The target is a Myb/SANT-like domain-containing protein from Aphanomyces astaci.

Its sequence: MVLDAATPKAKAGKRKEKKASSETKRSVRWCDESVATLFRLRYDSHLAKRFESKNNAEKKTAYVMLAAELSVAMESDYSVAQVQDKVRKFDFVV

The starting nanobody, numbered sequentially along its chain: EVQVVESGGGLVQPGGSLRLSCAASGFSSSSYILGIGWYRQAPGNQHERVAIILDDGYAIYPDSVKGRFTISRDNAKNTGYLQMNSLKSEDTAVYYCATLIRDSSGDDHPYWGQGTQVTVSS

Predicted complex (target, then binder):
Amino acid sequence: MVLDAATPKAKAGKRKEKKASSETKRSVRWCDESVATLFRLRYDSHLAKRFESKNNAEKKTAYVMLAAELSVAMESDYSVAQVQDKVRKFDFVV
Amino acid sequence: EVQVVESGGGLVQPGGSLRLSCAASGFSSSSYILGIGWYRQAPGNQHERVAIILDDGYAIYPDSVKGRFTISRDNAKNTGYLQMNSLKSEDTAVYYCATLIRDSSGDDHPYWGQGTQVTVSS
């Protein structure tokens, strides 16, 4: 489920090594189930209407809640940044 | 290179139907579509999601189209479809298909088409 989900965001490739500490901040890799669960939570749950807010602070809170609920559902630590990036890739924003 | 092309838009009377297609191509055989979404934008409005279908076939609709629109996909053809029934004037918009494609390295990339116009008018 979780460990090979630490895929880097680079297009063809390997994650850029930004943190050189012994603990590399690793994103949990996305799998098919975690992506599906993310979009169900974003669009088909009690969280969906929270994303309709025009207040940027409230939208940030909604992403925090989304990451937390996804992490519980998948029993793995999905960060707010990971969740925000994945949702924005599928959100059509002009 | 990846291309996403919508088709099937046009002019239709209220109560009518249209079927939109979203064909994705130009990615390697080890890549696959995780999800397909249909979005629409009318002049002066923000875009609105009207359907998402996930790789397991789970479909999600907002209340504005639920029961009237049906999203489906044909994985062998890398094509998504939006069946739009009982069309109303408020469905008039440019409809865009978005795809989320997982490449062979496990990275996910979005691709959008250029849109197809749907006009519901008597």

Every structure here, like every gain, loss or tie, is computed rather than measured.

We begin with D107T+Y111S, which the prediction says likely makes the nanobody a looser binder. Neither CDR3 residue holds steadily to the target beforehand, and the candidate has no reliable pose, so contacts cannot explain the loss. The starting design remains our parent sequence, the best so far.

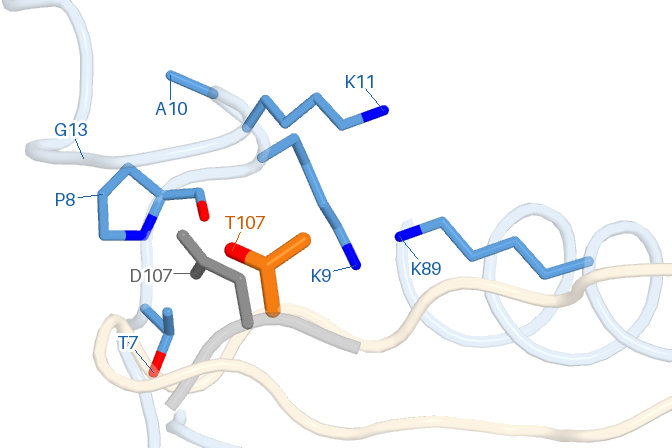
D107T, laid onto the parent's pose near target K9, K11 and K89, with the old side chain gray, the new one orange and target residues blue. In every panel, a dashed line is a polar contact in that particular model; some don't hold up in repeat predictions, and the text doesn't count them.

On this prediction, G106N+D107F would leave binding about the same. In CDR3, N106 adds a hydrogen bond to the backbone of target W30, while F107, like the aspartate before it, finds no lasting partner. A new bond need not bring a net gain, and neither mutation is kept.

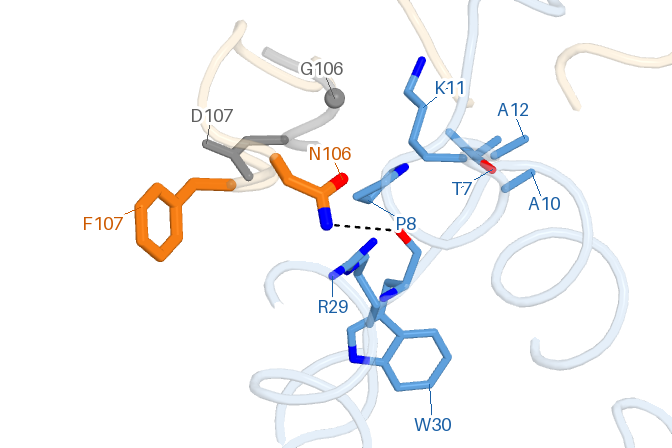
G106N+D107F, with target K11, R29 and W30.

The A98L+S105Y candidate, modelled with the target, is seemingly a weaker binder. In the parent's CDR3, A98 just grazes target F90, and S105 grazes target T7. Larger side chains may crowd these spots, but without a trustworthy pose that is a guess.

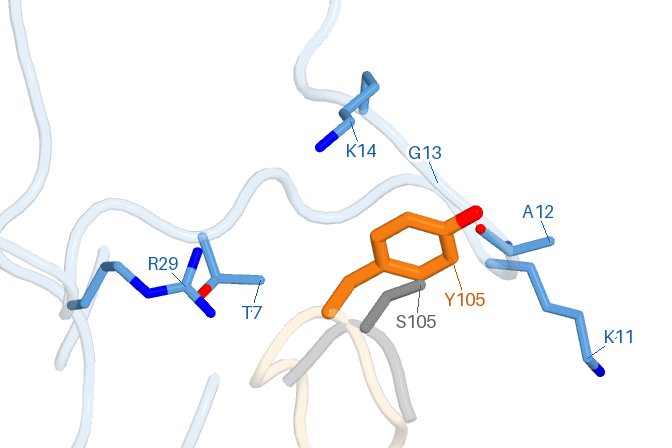
S105Y, laid onto the parent's pose near target T7, K11 and R29.

With Y58A+D103Y, it seems the modelled nanobody binds less strongly than the parent sequence. Y58, in CDR2, lies against target R40 and hydrogen-bonds to target D44, whereas D103, in CDR3, has no stable contact. The new pose is uncertain, but losing tyrosine's ring and hydroxyl is a plausible cost.

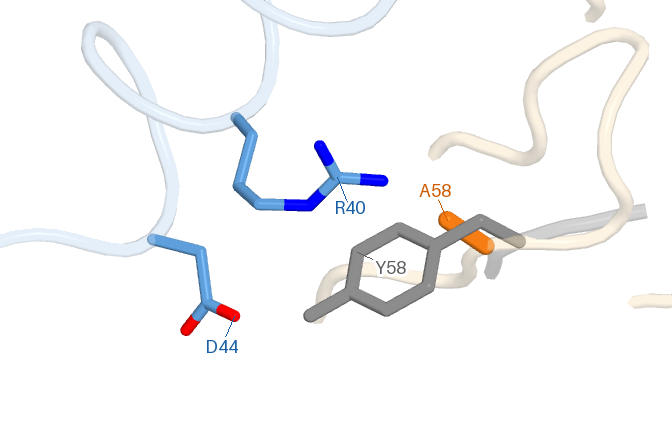
Y58A, with target R40 and D44.

Our summary for D108E+H109Y, both in CDR3: a predicted setback. Binder D108 forms a salt bridge with target K86 and a backbone hydrogen bond to target K89; binder H109 has no regular partner. Glutamate keeps the charge but is longer, perhaps spoiling the geometry, though we have no dependable pose to check.

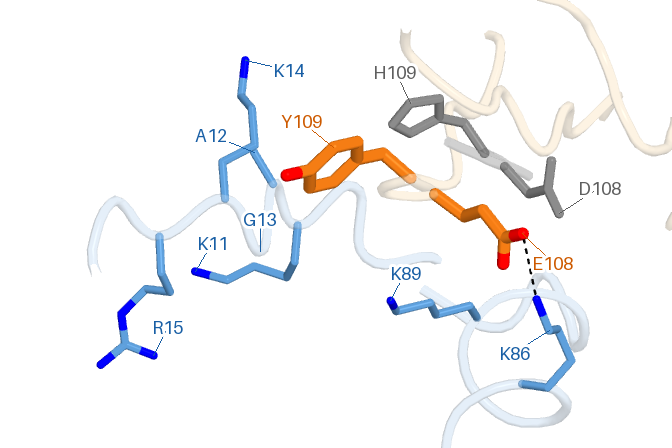
D108E+H109Y, with target K86 and K89.

Y58L+D107N likely makes a looser binder than the parent sequence, by this computation. The candidate cannot be placed with confidence. Binder D107 has no steady contact to lose, so suspicion falls on position 58, where leucine offers hydrophobic bulk but cannot hydrogen-bond to target D44.

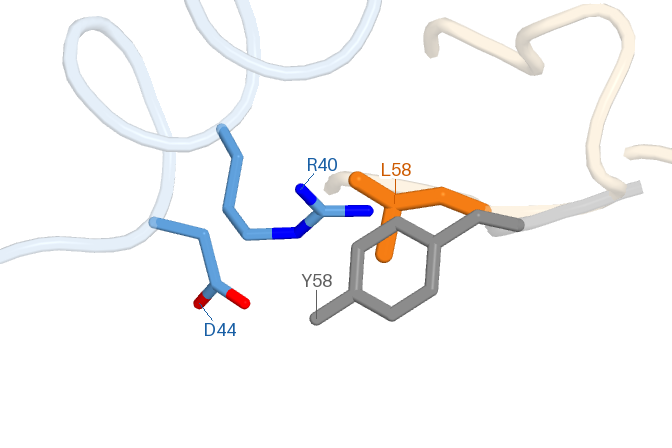
Y58L, with target R40 and D44.

On this prediction, G35I+H109Y would make binding stronger. In CDR1, G35 hardly reaches target F90, but isoleucine settles against both F39 and F90 of the target. The pose shifts, bringing framework Y39 onto target F90 and binder Y58 closer against target D44. Y109, in CDR3, stays unengaged. Covering the aromatic patch is the likelier explanation, although neither mutation is tested alone. Both enter the parent sequence.

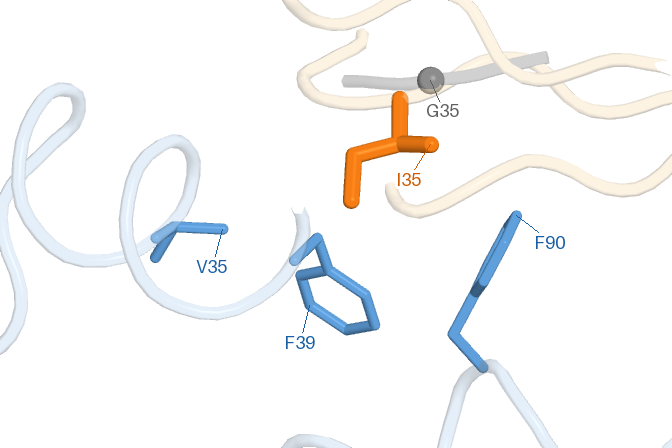
G35I, with target V35, F39 and F90.

The Y32R+R102S candidate, modelled in the complex, appears weaker than this new parent. Both positions face target D32: Y32, in CDR1, rests on it and donates a hydrogen bond, while R102, in CDR3, pairs with its charge. Now R32 supplies the salt bridge and S102 loses touch. Relocating the charge apparently fails to replace the original arrangement.

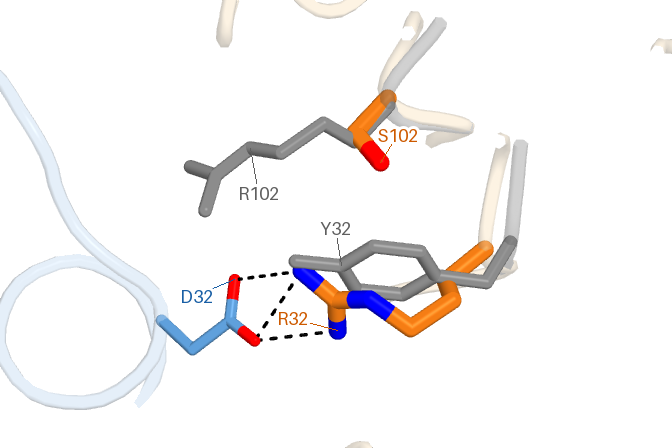
Y32R+R102S beside target D32, with the old binder laid onto the new pose.

For Y32N+P110E, it seems predicted binding is far weaker. The mutations remove the ring against target D32 and the CDR3 proline against target K89 and F92. No credible pose emerges, but a flexible, charged glutamate may be a poor substitute for proline's compact, nonpolar ring.

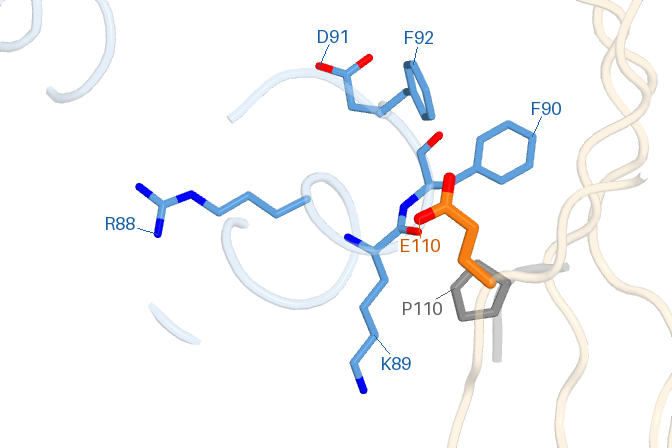
P110E, with target K89, F90 and F92.

The summary for L34F+R102K: a computed setback. In CDR1, F34 presses on target D32 and V35, which leucine only brushes, and binder K102 preserves the salt bridge to D32. The pose moves, adding contacts elsewhere but lifting binder Y32's ring off target D32. That loss may matter, though the contacts give no clear explanation.

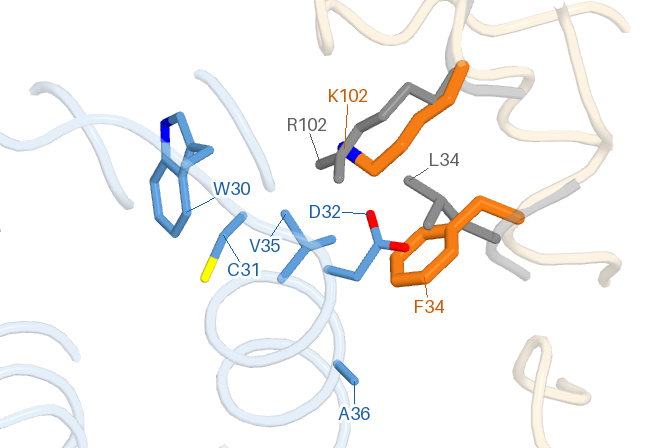
L34F+R102K, with target W30, D32 and V35.

G37K+Y111Q likely leaves the modelled binder neither tighter nor looser. In CDR1, K37 turns a glancing touch on target F90 into packing and a hydrogen bond to its backbone; binder position 111 stays uninvolved. As the pose adjusts, binder Y39 and I52 leave F90, and binder D108 loses its bond to target K89. Gains and losses may cancel, and the parent sequence stands.

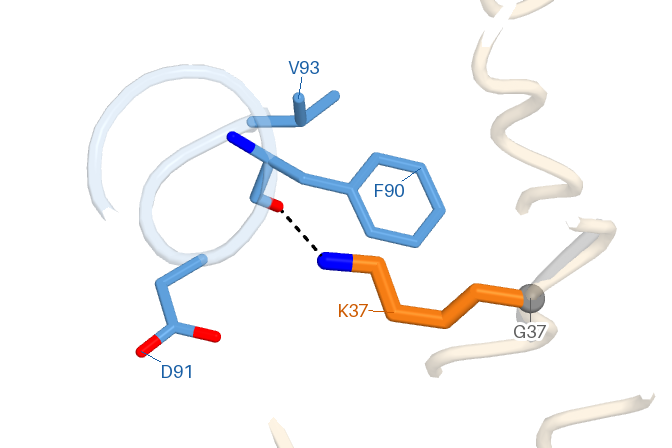
G37K, with target F90, D91 and V93.

On this prediction, Y58N+P110H would weaken binding. Binder H110 lies against target K89 and F90 and hydrogen-bonds to K89's backbone, but gives up proline's contact with target F92 in a shifted pose. Meanwhile the short N58 loses target R40 and D44 altogether, again suggesting that tyrosine's reach matters.

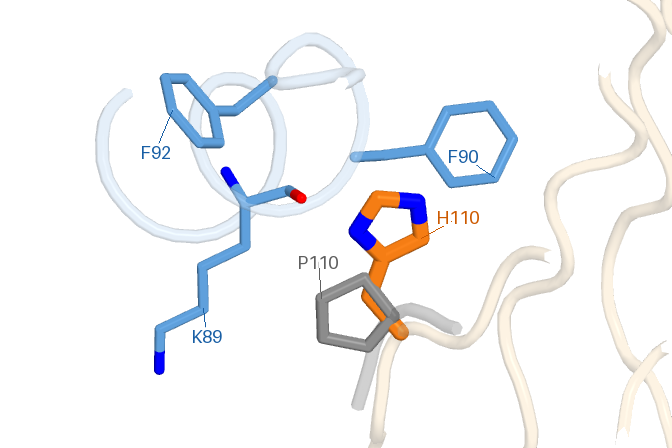
P110H, with target K89, F90 and F92.

The Y32S+I35L candidate, as modelled, is seemingly no different as a binder. Despite a shift in pose, L35 covers target F39 and F90 as isoleucine does, while S32 only skims target D32. Binder Y32 may therefore be less important than its contacts suggest. We keep the parent sequence.

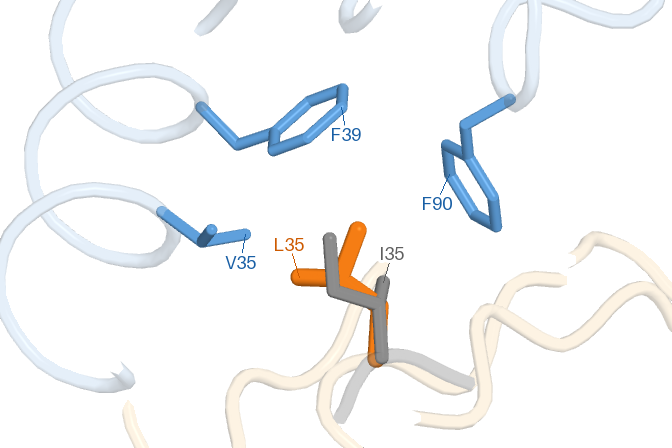
I35L, with target V35, F39 and F90.

With D55L+D56N, it seems the modelled nanobody binds more strongly than the parent sequence. In CDR2, D55 holds a negative charge near target D32, also negative; leucine removes that charge and nestles against D32. Binder N56 gives up a salt bridge to target R40, and framework W112 leaves target F92. Relieved repulsion and new packing plausibly outweigh those losses. Both mutations carry forward.

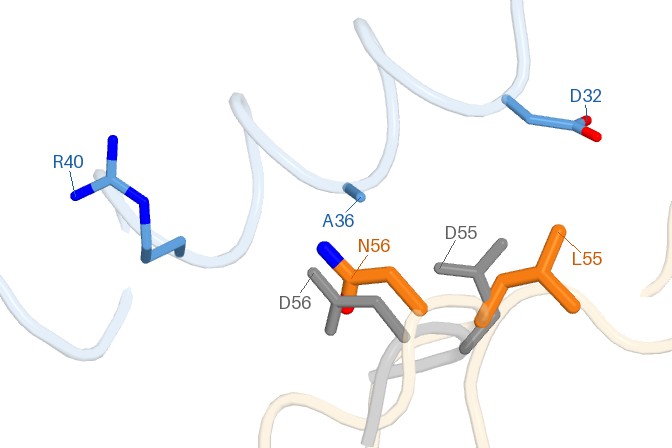
D55L+D56N, with target D32, A36 and R40.

In summary, L34E+D107N is a predicted setback. Binder position 34 trades its contact with target D32 for packing on target V35 and a salt bridge to target K86, while N107 remains unpartnered. The pose shifts, costing binder Y32 its packing and R102 its salt bridge at target D32. Adding an acid near that aspartate may disturb more than it gains.

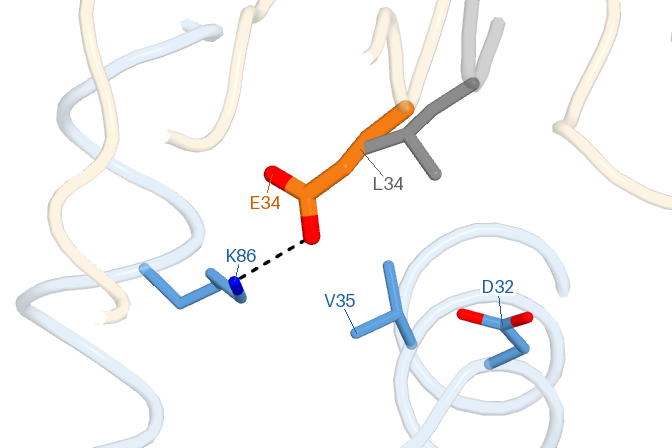
L34E, with target D32, V35 and K86.

L54F+A98W likely makes a far looser binder, the prediction says. In CDR2, F54 keeps target A36 but exchanges target R40 for F39, and W98 sits on target F90 as alanine does in the parent. The binder moves, losing L55's packing on target D32, Y58's on target D44 and D108's bond to target K89. The added bulk probably displaces it.

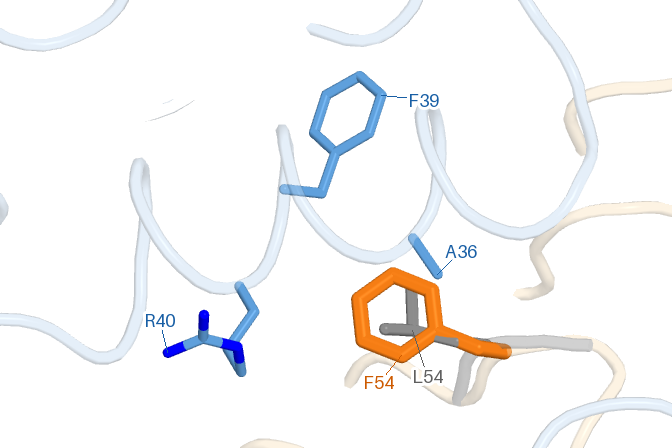
L54F beside target A36, F39 and R40, with the old binder laid onto the new pose.

On this prediction, L54Y+D108E would make binding much weaker. In the parent, L54 fits against target A36 and R40, and D108 engages target K86 and K89. There is no convincing new pose. Both side chains grow, echoing earlier setbacks at these positions, but we cannot divide the blame.

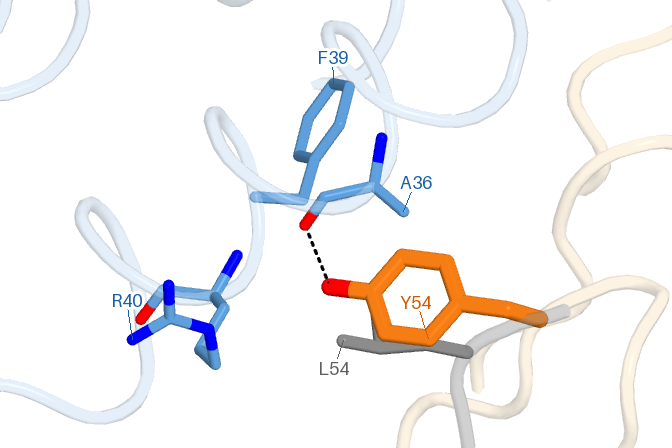
L54Y, with target A36, F39 and R40.

The best design overall carries G35I+D55L+D56N+H109Y. It is predicted to bind far better than the start, with moderate confidence in its interface.

Its sequence: EVQVVESGGGLVQPGGSLRLSCAASGFSSSSYILIIGWYRQAPGNQHERVAIILLNGYAIYPDSVKGRFTISRDNAKNTGYLQMNSLKSEDTAVYYCATLIRDSSGDDYPYWGQGTQVTVSS

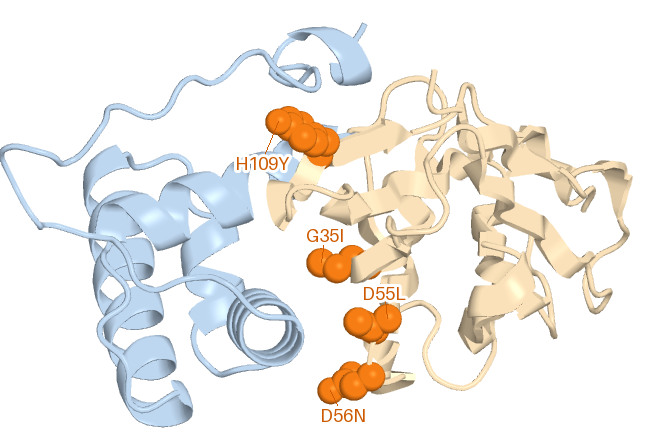
The final complex, target pale blue and binder pale orange, with side chains that differ from the start as orange spheres.

So what does this target want? The predictions favor hydrophobic cover for its F39 and F90: isoleucine or leucine at binder position 35, with Y39, I52 and a small A98 around target F90. Along the target's helix, they favor leucine at binder 54 against A36 and R40, and tyrosine at binder 58 against R40 and D44, with binder R49 and I60 resting on target Y43.

Around target D32, they favor binder R102 for the salt bridge and nonpolar neighbors such as L34 and L55, while binder position 32 appears to tolerate serine. At target K86 and K89, they favor the binder's short, acidic D108 and compact P110.

They disfavor acids near target D32, aromatic rings at binder 54, extra bulk at 98, a longer acid at 108, and replacing Y58. Since the mutations all come in pairs, each of these preferences remains an inference.